The binder covered a patch of strands and loops on the target, an NADH:ubiquinone oxidoreductase intermediate-associated protein 30 domain-containing protein from a Lentimicrobiaceae bacterium. The patch combined exposed hydrophobic side chains with several arginines and tyrosines. All structures and binding outcomes here were predicted by computation, and none came from an assay.

Target sequence: MKTIFILIAIVTQTISTNYVIDFGKSKQGNKWLVVNDGVMGGLSNSTANISNNYMNFEGTISLQNNGGFASVRSFKSNINLSDFTIMKVRYRSRGQKVSVRLLKNDAYYLPYFKTALETTSWVWKTTLIPLKNFKEYQLNRQTEKNLNSSDFNDIIRIGLIVSNKKQGNFEIDIDYIEFY

Starting minibinder, 67 residues: DDAEDVLLEQFQLSLDLFLAGDEDDDSKEVYFKKMLKKLKAAQKKYPDSKGIKEFIKQMEKKIKAVQ

Predicted complex (target, then binder):
């Protein structure tokens, strides 16, 4: 009876067919690193902080000096999302739209996928986004590729970016990202 | 390890943002030459970086294409 209880709990909690990034100080959320627009002289700023149950990512976009982006992303890993069709995100946001990026390669011109999150007017929402809604970007342009499930088998980082060619503030609190 | 990757991402995102705009060839040449100079400086810090080496090669191609 005791062993059966433990095995049942382990099976329901540890054998998951989904992939989850759950943000929070006591959770498995990863430390994410800010990548800013300063290398070419951009003046945008941002910070990322882990709270008890979410990650806060906020800042101000400046278009001065050919700048205009702020981003934050996970450490490198080996993420196979090819068995999934939906990205579920629980978040609240205000100001500029924030996009989710899926990075495929750390080599020079990283091929990546991107889709926008609508602003929520600072209300917590849970949004379901089909993975096929992602668009591929490579070498400075959106490609004409139609994505299928196998395109998601080699993701190495997940991140957030603000790059809307607009000055101004943005803020997002994100509780989790889940793929199923 | 991650510092080199962040630097390459900064260059990549900066290039992506610039090329999404409507720049003429003279403005592109100025920007690409500026980026090339910064990439060559970064190569001194990371002399074995395949990513920086390839990025330099791409910038040289882009400069020739707008000259």
């Amino acid at each position: 009876m005791k062993t059966i209880f433990i095995l049942i709990a382990i099976v329901t909690q540890t054998i998951s067919t989904n992939y989850v990034i759950d943000f929070g100080k006591s959770k498995q959320g990863n430390k994410w690193l800010v990548v800013n627009d300063g290398v070419m002289g951009g003046l945008s700023n941002s910070t990322a902080n882990i709270s008890n149950n979410y990650m806060n990512f906020e800042g101000t976009i400046s278009l001065q000096n050919n700048g205009g982006f702020a981003s934050v992303r996970s450490f490198k890993s080996n993420i196979n999302l090819s068995d999934f069709t939906i990205m579920k995100v629980r978040y609240r946001s205000r100001g500029q739209k924030v996009s989710v990026r899926l990075l495929k390669n750390d080599a020079y011109y990283l091929p990546y996928f991107k889709t926008a999150l609508e602003t929520t007017s600072w209300v917590w929402k849970t949004t379901l986004i089909p993975l096929k809604n992602f668009k591929e970007y490579q070498l400075n342009r959106q490609t004409e590729k139609n994505l299928n499930s196998s395109d998601f088998n080699d993701i190495i980082r997940i991140g957030l970016i603000v790059s809307n060619k607009k000055q101004g503030n943005f803020e997002i609190d994100i509780d989790y990202i889940e793929f199923y | 390890d991650d510092a080199e990757d962040v630097l390459l991402e900064q260059f990549q995102l900066s290039l992506d943002l610039f090329l999404a705009g409507d720049e003429d060839d003279d403005s592109k040449e100025v920007y690409f030459k500026k980026m090339l100079k910064k990439l060559k400086a970064a190569q001194k810090k990371y002399p074995d970086s395949k990513g920086i080496k390839e990025f330099i090669k791409q910038m040289e191609k882009k400069i020739k294409a707008v000259q």

The binder's first helix lay across target Val35, Val39 and Phe69, with its acidic end against Arg73, Arg101 and Arg157. Its second helix covered target Met40, and its third reached target Tyr108 and Tyr109. Each mutant was built on and compared with the template, the best design so far.

## Mutant 1

L7W, E9I, L13Y and K34R on the binder sent predicted binding far below the template's. No reliable pose emerged. Binder Glu9 had paired with target Arg73 and Arg101, which isoleucine could not do, and Leu13 had rested on target Phe69 and Ile161. With four simultaneous mutations, the cause remained open.

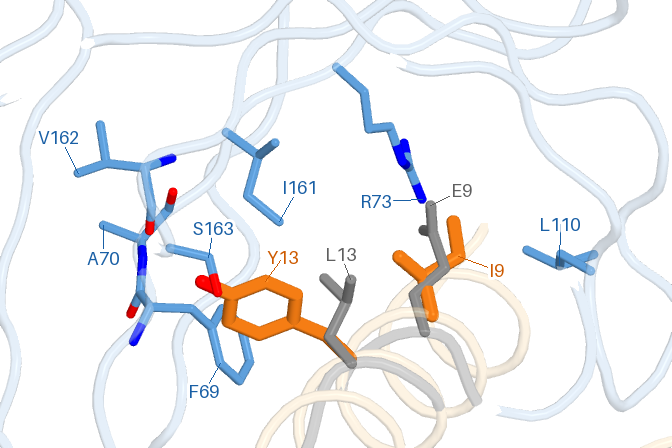
L13Y and E9I overlaid on the template's pose near target Phe69, Arg73 and Ile161, with old side chains gray, new ones orange and target residues blue. These views use one predicted model apiece and draw its polar contacts as dashes; only those that persist from model to model count as bonds in the text.

## Mutant 2

Per the model, D2R, S14D, K34A and E54L probably lowered affinity greatly. The binder could not be placed with confidence. Its Asp2 had paired with target Arg73 and Arg157, and its Ser14 and Lys34 had touched target Met40. Repulsion between arginines or a charge beside the methionine might have contributed.

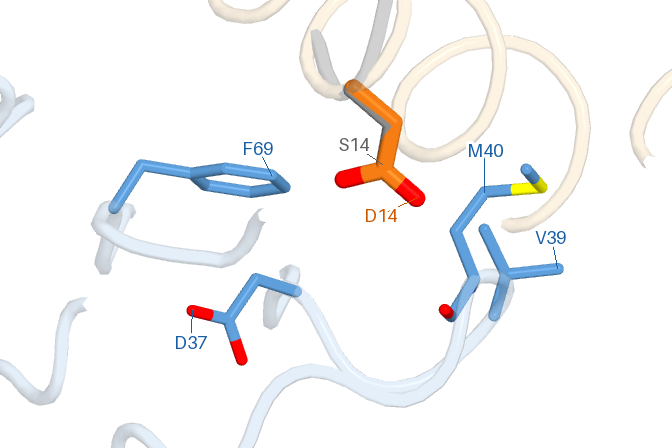
S14D overlaid on the template's pose near target Asp37, Val39 and Met40.

## Mutant 3

Under L13Y alone, computed affinity went down. The tyrosine kept target Phe69, exchanged Ile161 for Val35 and hydrogen-bonded to Arg101, while binder Glu9 lost its salt bridge to that arginine. The larger, more polar side chain apparently suited this hydrophobic spot less well than leucine.

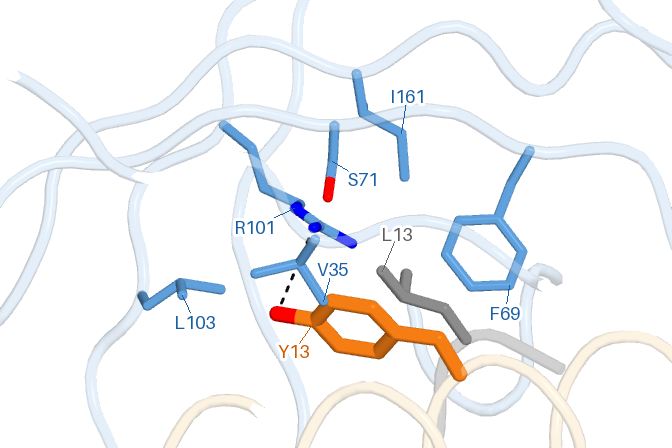
L13Y among target Val35, Phe69, Arg101 and Ile161.

## Mutant 4

With Q10L, interaction with the target was predicted to be strongly disfavoured. Binder Gln10, in the first helix, had lain against target Val35 and Val39, and the mutant had no dependable pose. Those nonpolar contacts did not explain why leucine fared so poorly.

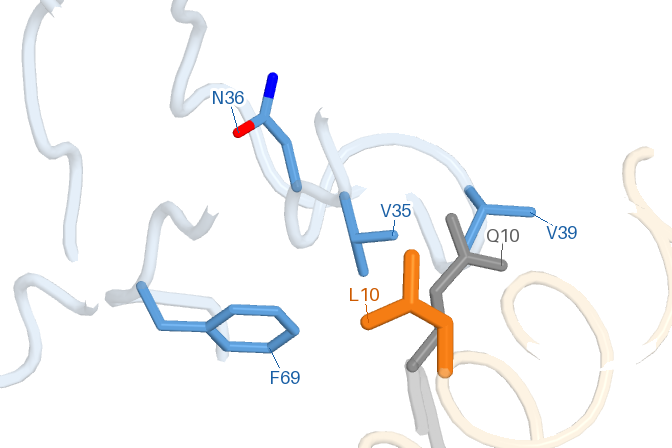
Q10L beside target Val35, Asn36 and Val39.

## Mutant 5

When Q10S, D16E, L19F and Y31V were applied, modelled binding weakened. Binder Ser10 bonded to the backbone of target Asn36 but left Val35, and binder Glu16 kept a hydrogen bond to target Tyr112 but lost the one to Asn140. Binder Phe19 gave up packing on target Asn140, and binder Val31 scarcely reached target Met40 and Asn66. Lost packing may have outweighed the additions, which included a backbone bond from binder Ala20 to target Lys165.

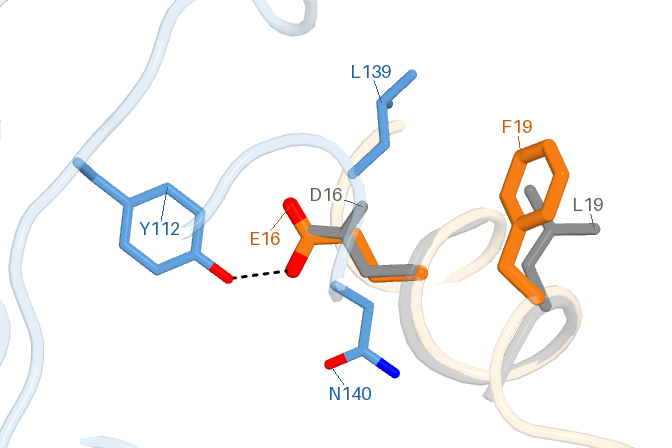
D16E and L19F beside target Tyr112, Leu139 and Asn140.

## Mutant 6

For D16A, the predicted strength of binding persisted. Binder Asp16 had hydrogen-bonded to target Tyr112 and the Asn140 backbone, whereas alanine simply leaned on target Leu139. Binder Val6 also gained target Leu33. The bonds perhaps added little net stability, or the new packing offset their loss. The mutation was not kept.

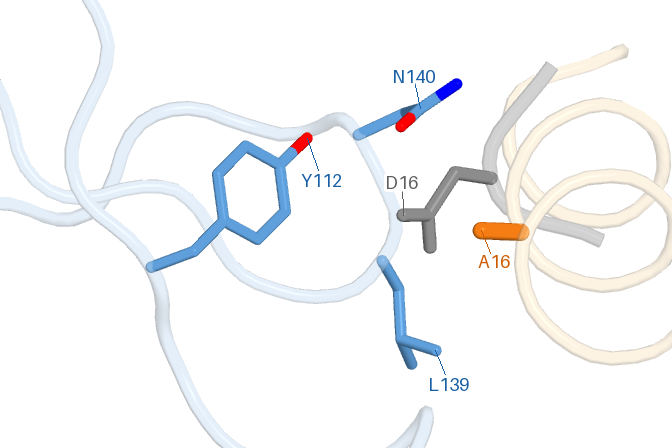
D16A beside target Tyr112, Leu139 and Asn140.

## Mutant 7

G21S on the binder left computed binding flat, and the template stood. This loop glycine had only grazed target Lys165, and serine made no lasting contact, consistent with a peripheral position.

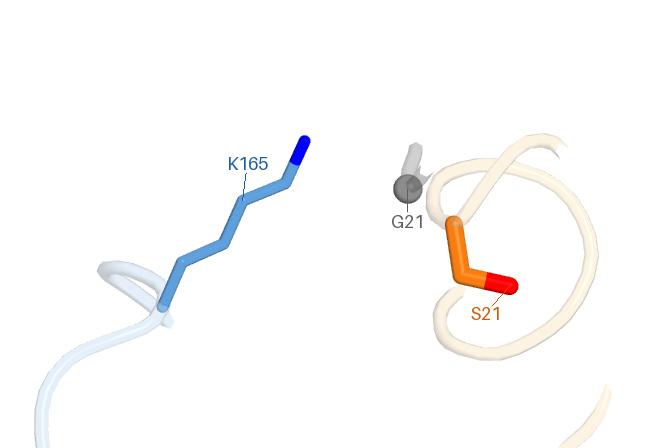
G21S near target Lys165.

## Mutant 8

Per the model, D2Y probably did not alter affinity. Tyrosine stayed against target Phe75 but gave up the salt bridges to Arg73 and Arg157. Such pairs at a helix end compete with water and may have been worth little. The template was unchanged.

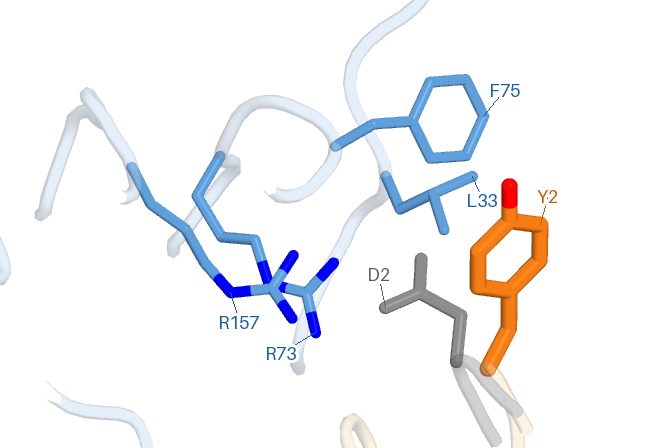
D2Y near target Leu33, Arg73, Phe75 and Arg157.

## Mutant 9

Under Q10F, predicted affinity fell steeply, leaving no trustworthy pose. A second hydrophobic replacement had now fared badly beside target Val35 and Val39, whereas the serine-containing mutant had retained a pose. Binder position 10 seemed to need polarity, a slim shape or both.

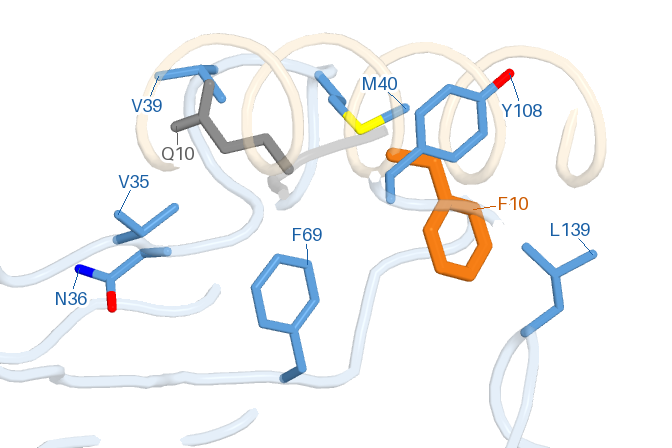
Q10F with target Val35, Asn36, Val39 and Phe69.

## Mutant 10

With D5N, Y31A, M35Y and F55N, the modelled interaction was heavily disfavoured, and the binder's placement became uncertain. Its Asp5 had paired with target Arg157, and its Tyr31 and Met35 had flanked target Met40. Losing the charge, reshaping that cover or disturbing the binder's fold could each have mattered.

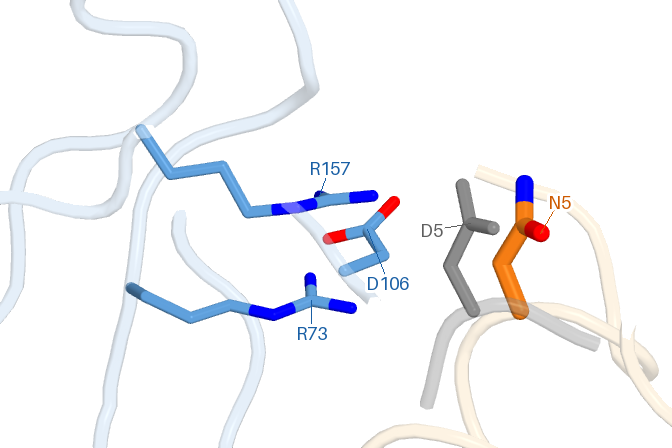
D5N near target Arg73, Asp106 and Arg157.

## Mutant 11

When K38L was applied, binding was expected to persist about unchanged. Binder Lys38, in the second helix, had lain along target Val39 and Met40, which the shorter leucine only brushed. That packing appeared dispensable, but the mutation was not adopted.

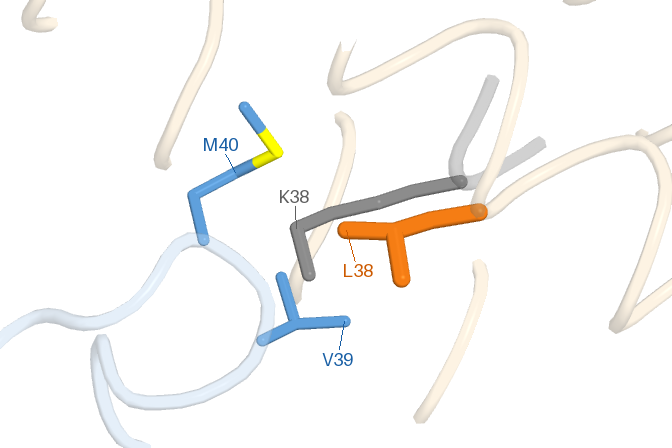
K38L beside target Val39 and Met40.

## Mutant 12

For Q12E, L15Q, F55L and Q58E, computed binding strength shrank sharply. Binder residue 12 shifted from target Tyr109 to Tyr108, which binder Leu55 also met. Binder Glu58 nearly lost both rings, and Gln15 held no steady contact. Two new carboxylates near this aromatic loop may have been costly, though neither was tested alone.

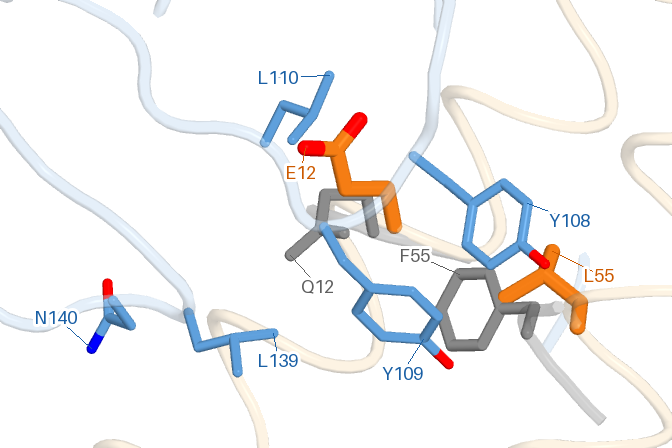
Q12E and F55L near target Tyr108, Tyr109 and Leu139.

## Mutant 13

E9D, D16E, E54M and M59L on the binder left predicted binding level with the template, which was retained. The shorter binder Asp9 kept target Arg73, lost Arg101 and sat near the like-charged Asp106. Binder Glu16 picked up target Arg101, possibly compensating. Neither new third-helix residue engaged the target steadily.

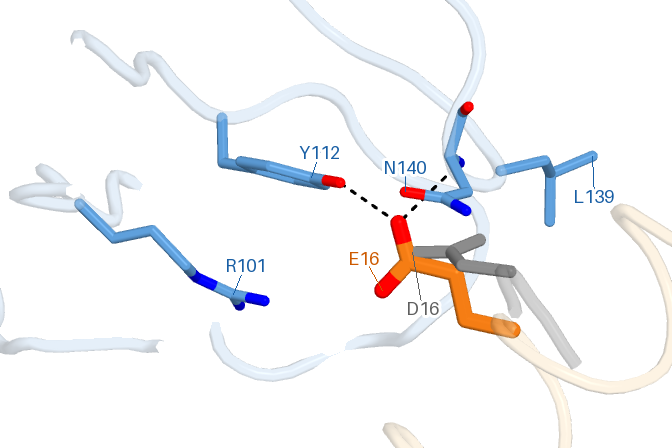
D16E with target Arg101, Tyr112, Leu139 and Asn140.

## Mutant 14

Per the model, F55L alone probably boosted affinity, and this mutant became the template. Binder Phe55, in the third helix, had skimmed target Tyr108, and leucine touched target Leu139 just as lightly. Binder Asp5 no longer lay near target Asp106, and binder Glu9 lost target Arg101. The direct contacts did not explain the gain, so the smaller side chain may have let the helices settle differently.

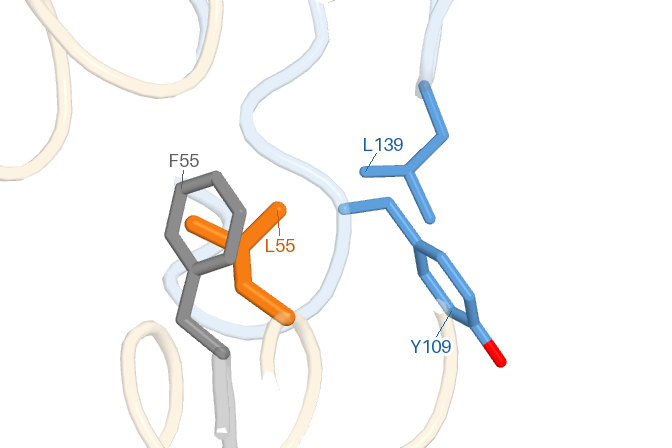
F55L near target Tyr109 and Leu139.

## Mutant 15

Under D5E, E9A, Q12H and K34R, predicted affinity went up, and all four entered the template. Binder Glu5 kept the bridge to target Arg157 and added packing on Leu33. Binder Ala9 rested on target Val35, giving up the bridges that glutamate had by then made with Arg73 and Arg157.

Binder Gln12 had engaged target Leu110, whereas histidine lay against Ala107 and Tyr108 and bonded to the latter's backbone. Binder Arg34 preserved lysine's packing and backbone bond at target Met40. Closer packing plausibly outweighed the lost charge pairs, but no single mutation could be credited.

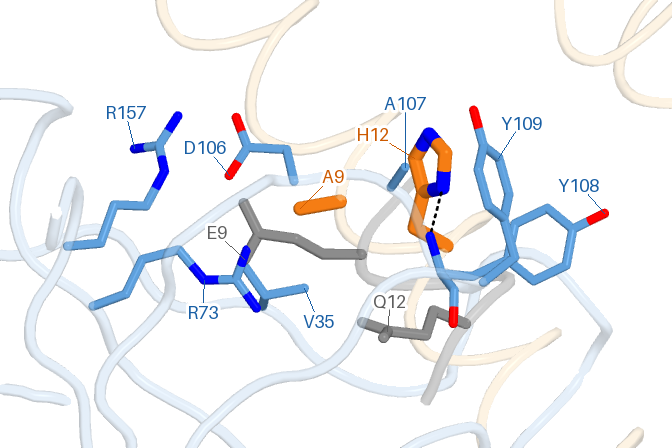
Q12H and E9A with target Val35, Arg73, Ala107 and Tyr108.

## Mutant 16

With L13K, the interaction was predicted to be severely disfavoured, and no credible pose remained. Binder Leu13 had sat on target Val35 and Phe69. Lysine presumably brought a positive charge onto that hydrophobic surface, close to target Arg73 and Arg101.

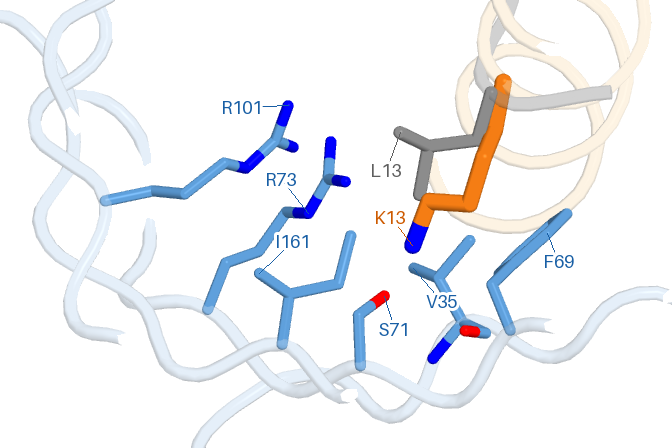
L13K overlaid on the template's pose near target Val35, Phe69, Arg73 and Arg101.

## Mutant 17

When M59Y was applied, modelled binding weakened greatly. Binder Met59 had hardly reached target Tyr108, and tyrosine found no stable partner. First-helix contacts shifted, with binder Asp16 losing its packing on target Tyr112 and Asn140. Since leucine at position 59 had been tolerated in combination, the bulky ring may have disturbed the helical bundle.

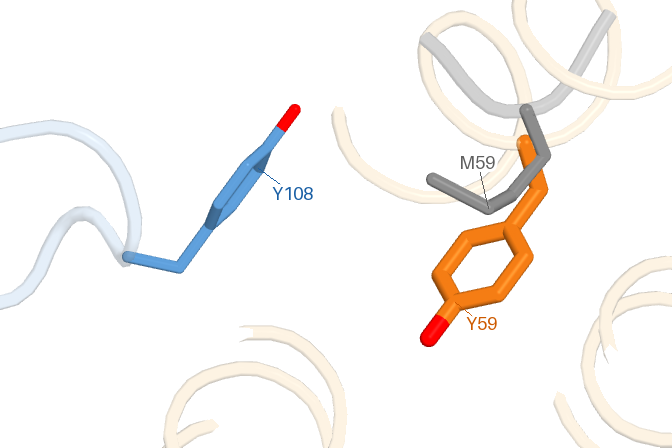
M59Y near target Tyr108.

## The resulting design

The best design was mutant 15, which carried D5E, E9A, Q12H, K34R and F55L. It was predicted to bind better than the start, with a confidently modelled interface.

Final sequence: DDAEEVLLAQFHLSLDLFLAGDEDDDSKEVYFKRMLKKLKAAQKKYPDSKGIKELIKQMEKKIKAVQ

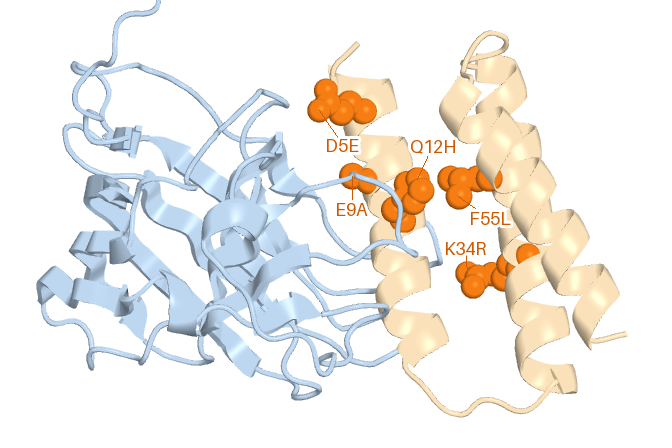
The final complex, with the target pale blue, the binder pale orange and side chains differing from the start as orange spheres.

The predictions favoured a first helix with Gln10 and an aliphatic Leu13 over target Val35, Val39 and Phe69. Binder Tyr31, Arg34 and Met35 covered target Met40, while His12, Leu15, Leu19, Leu55, Gln58 and Lys62 surrounded target Tyr108. Leucine at binder position 55 was the only improvement isolated, and Glu5, Ala9, His12 and Arg34 were favoured as a set. The salt bridges of binder Asp2, the hydrogen bonds of Asp16 and the packing of Lys38 each appeared replaceable.

On the binder, the predictions argued against leucine or phenylalanine at position 10, tyrosine or a positive charge at 13, and tyrosine at 59. Combined mutants also cautioned, less firmly, against thinning the cover over target Met40 or placing acids beside target Tyr108 and Tyr109.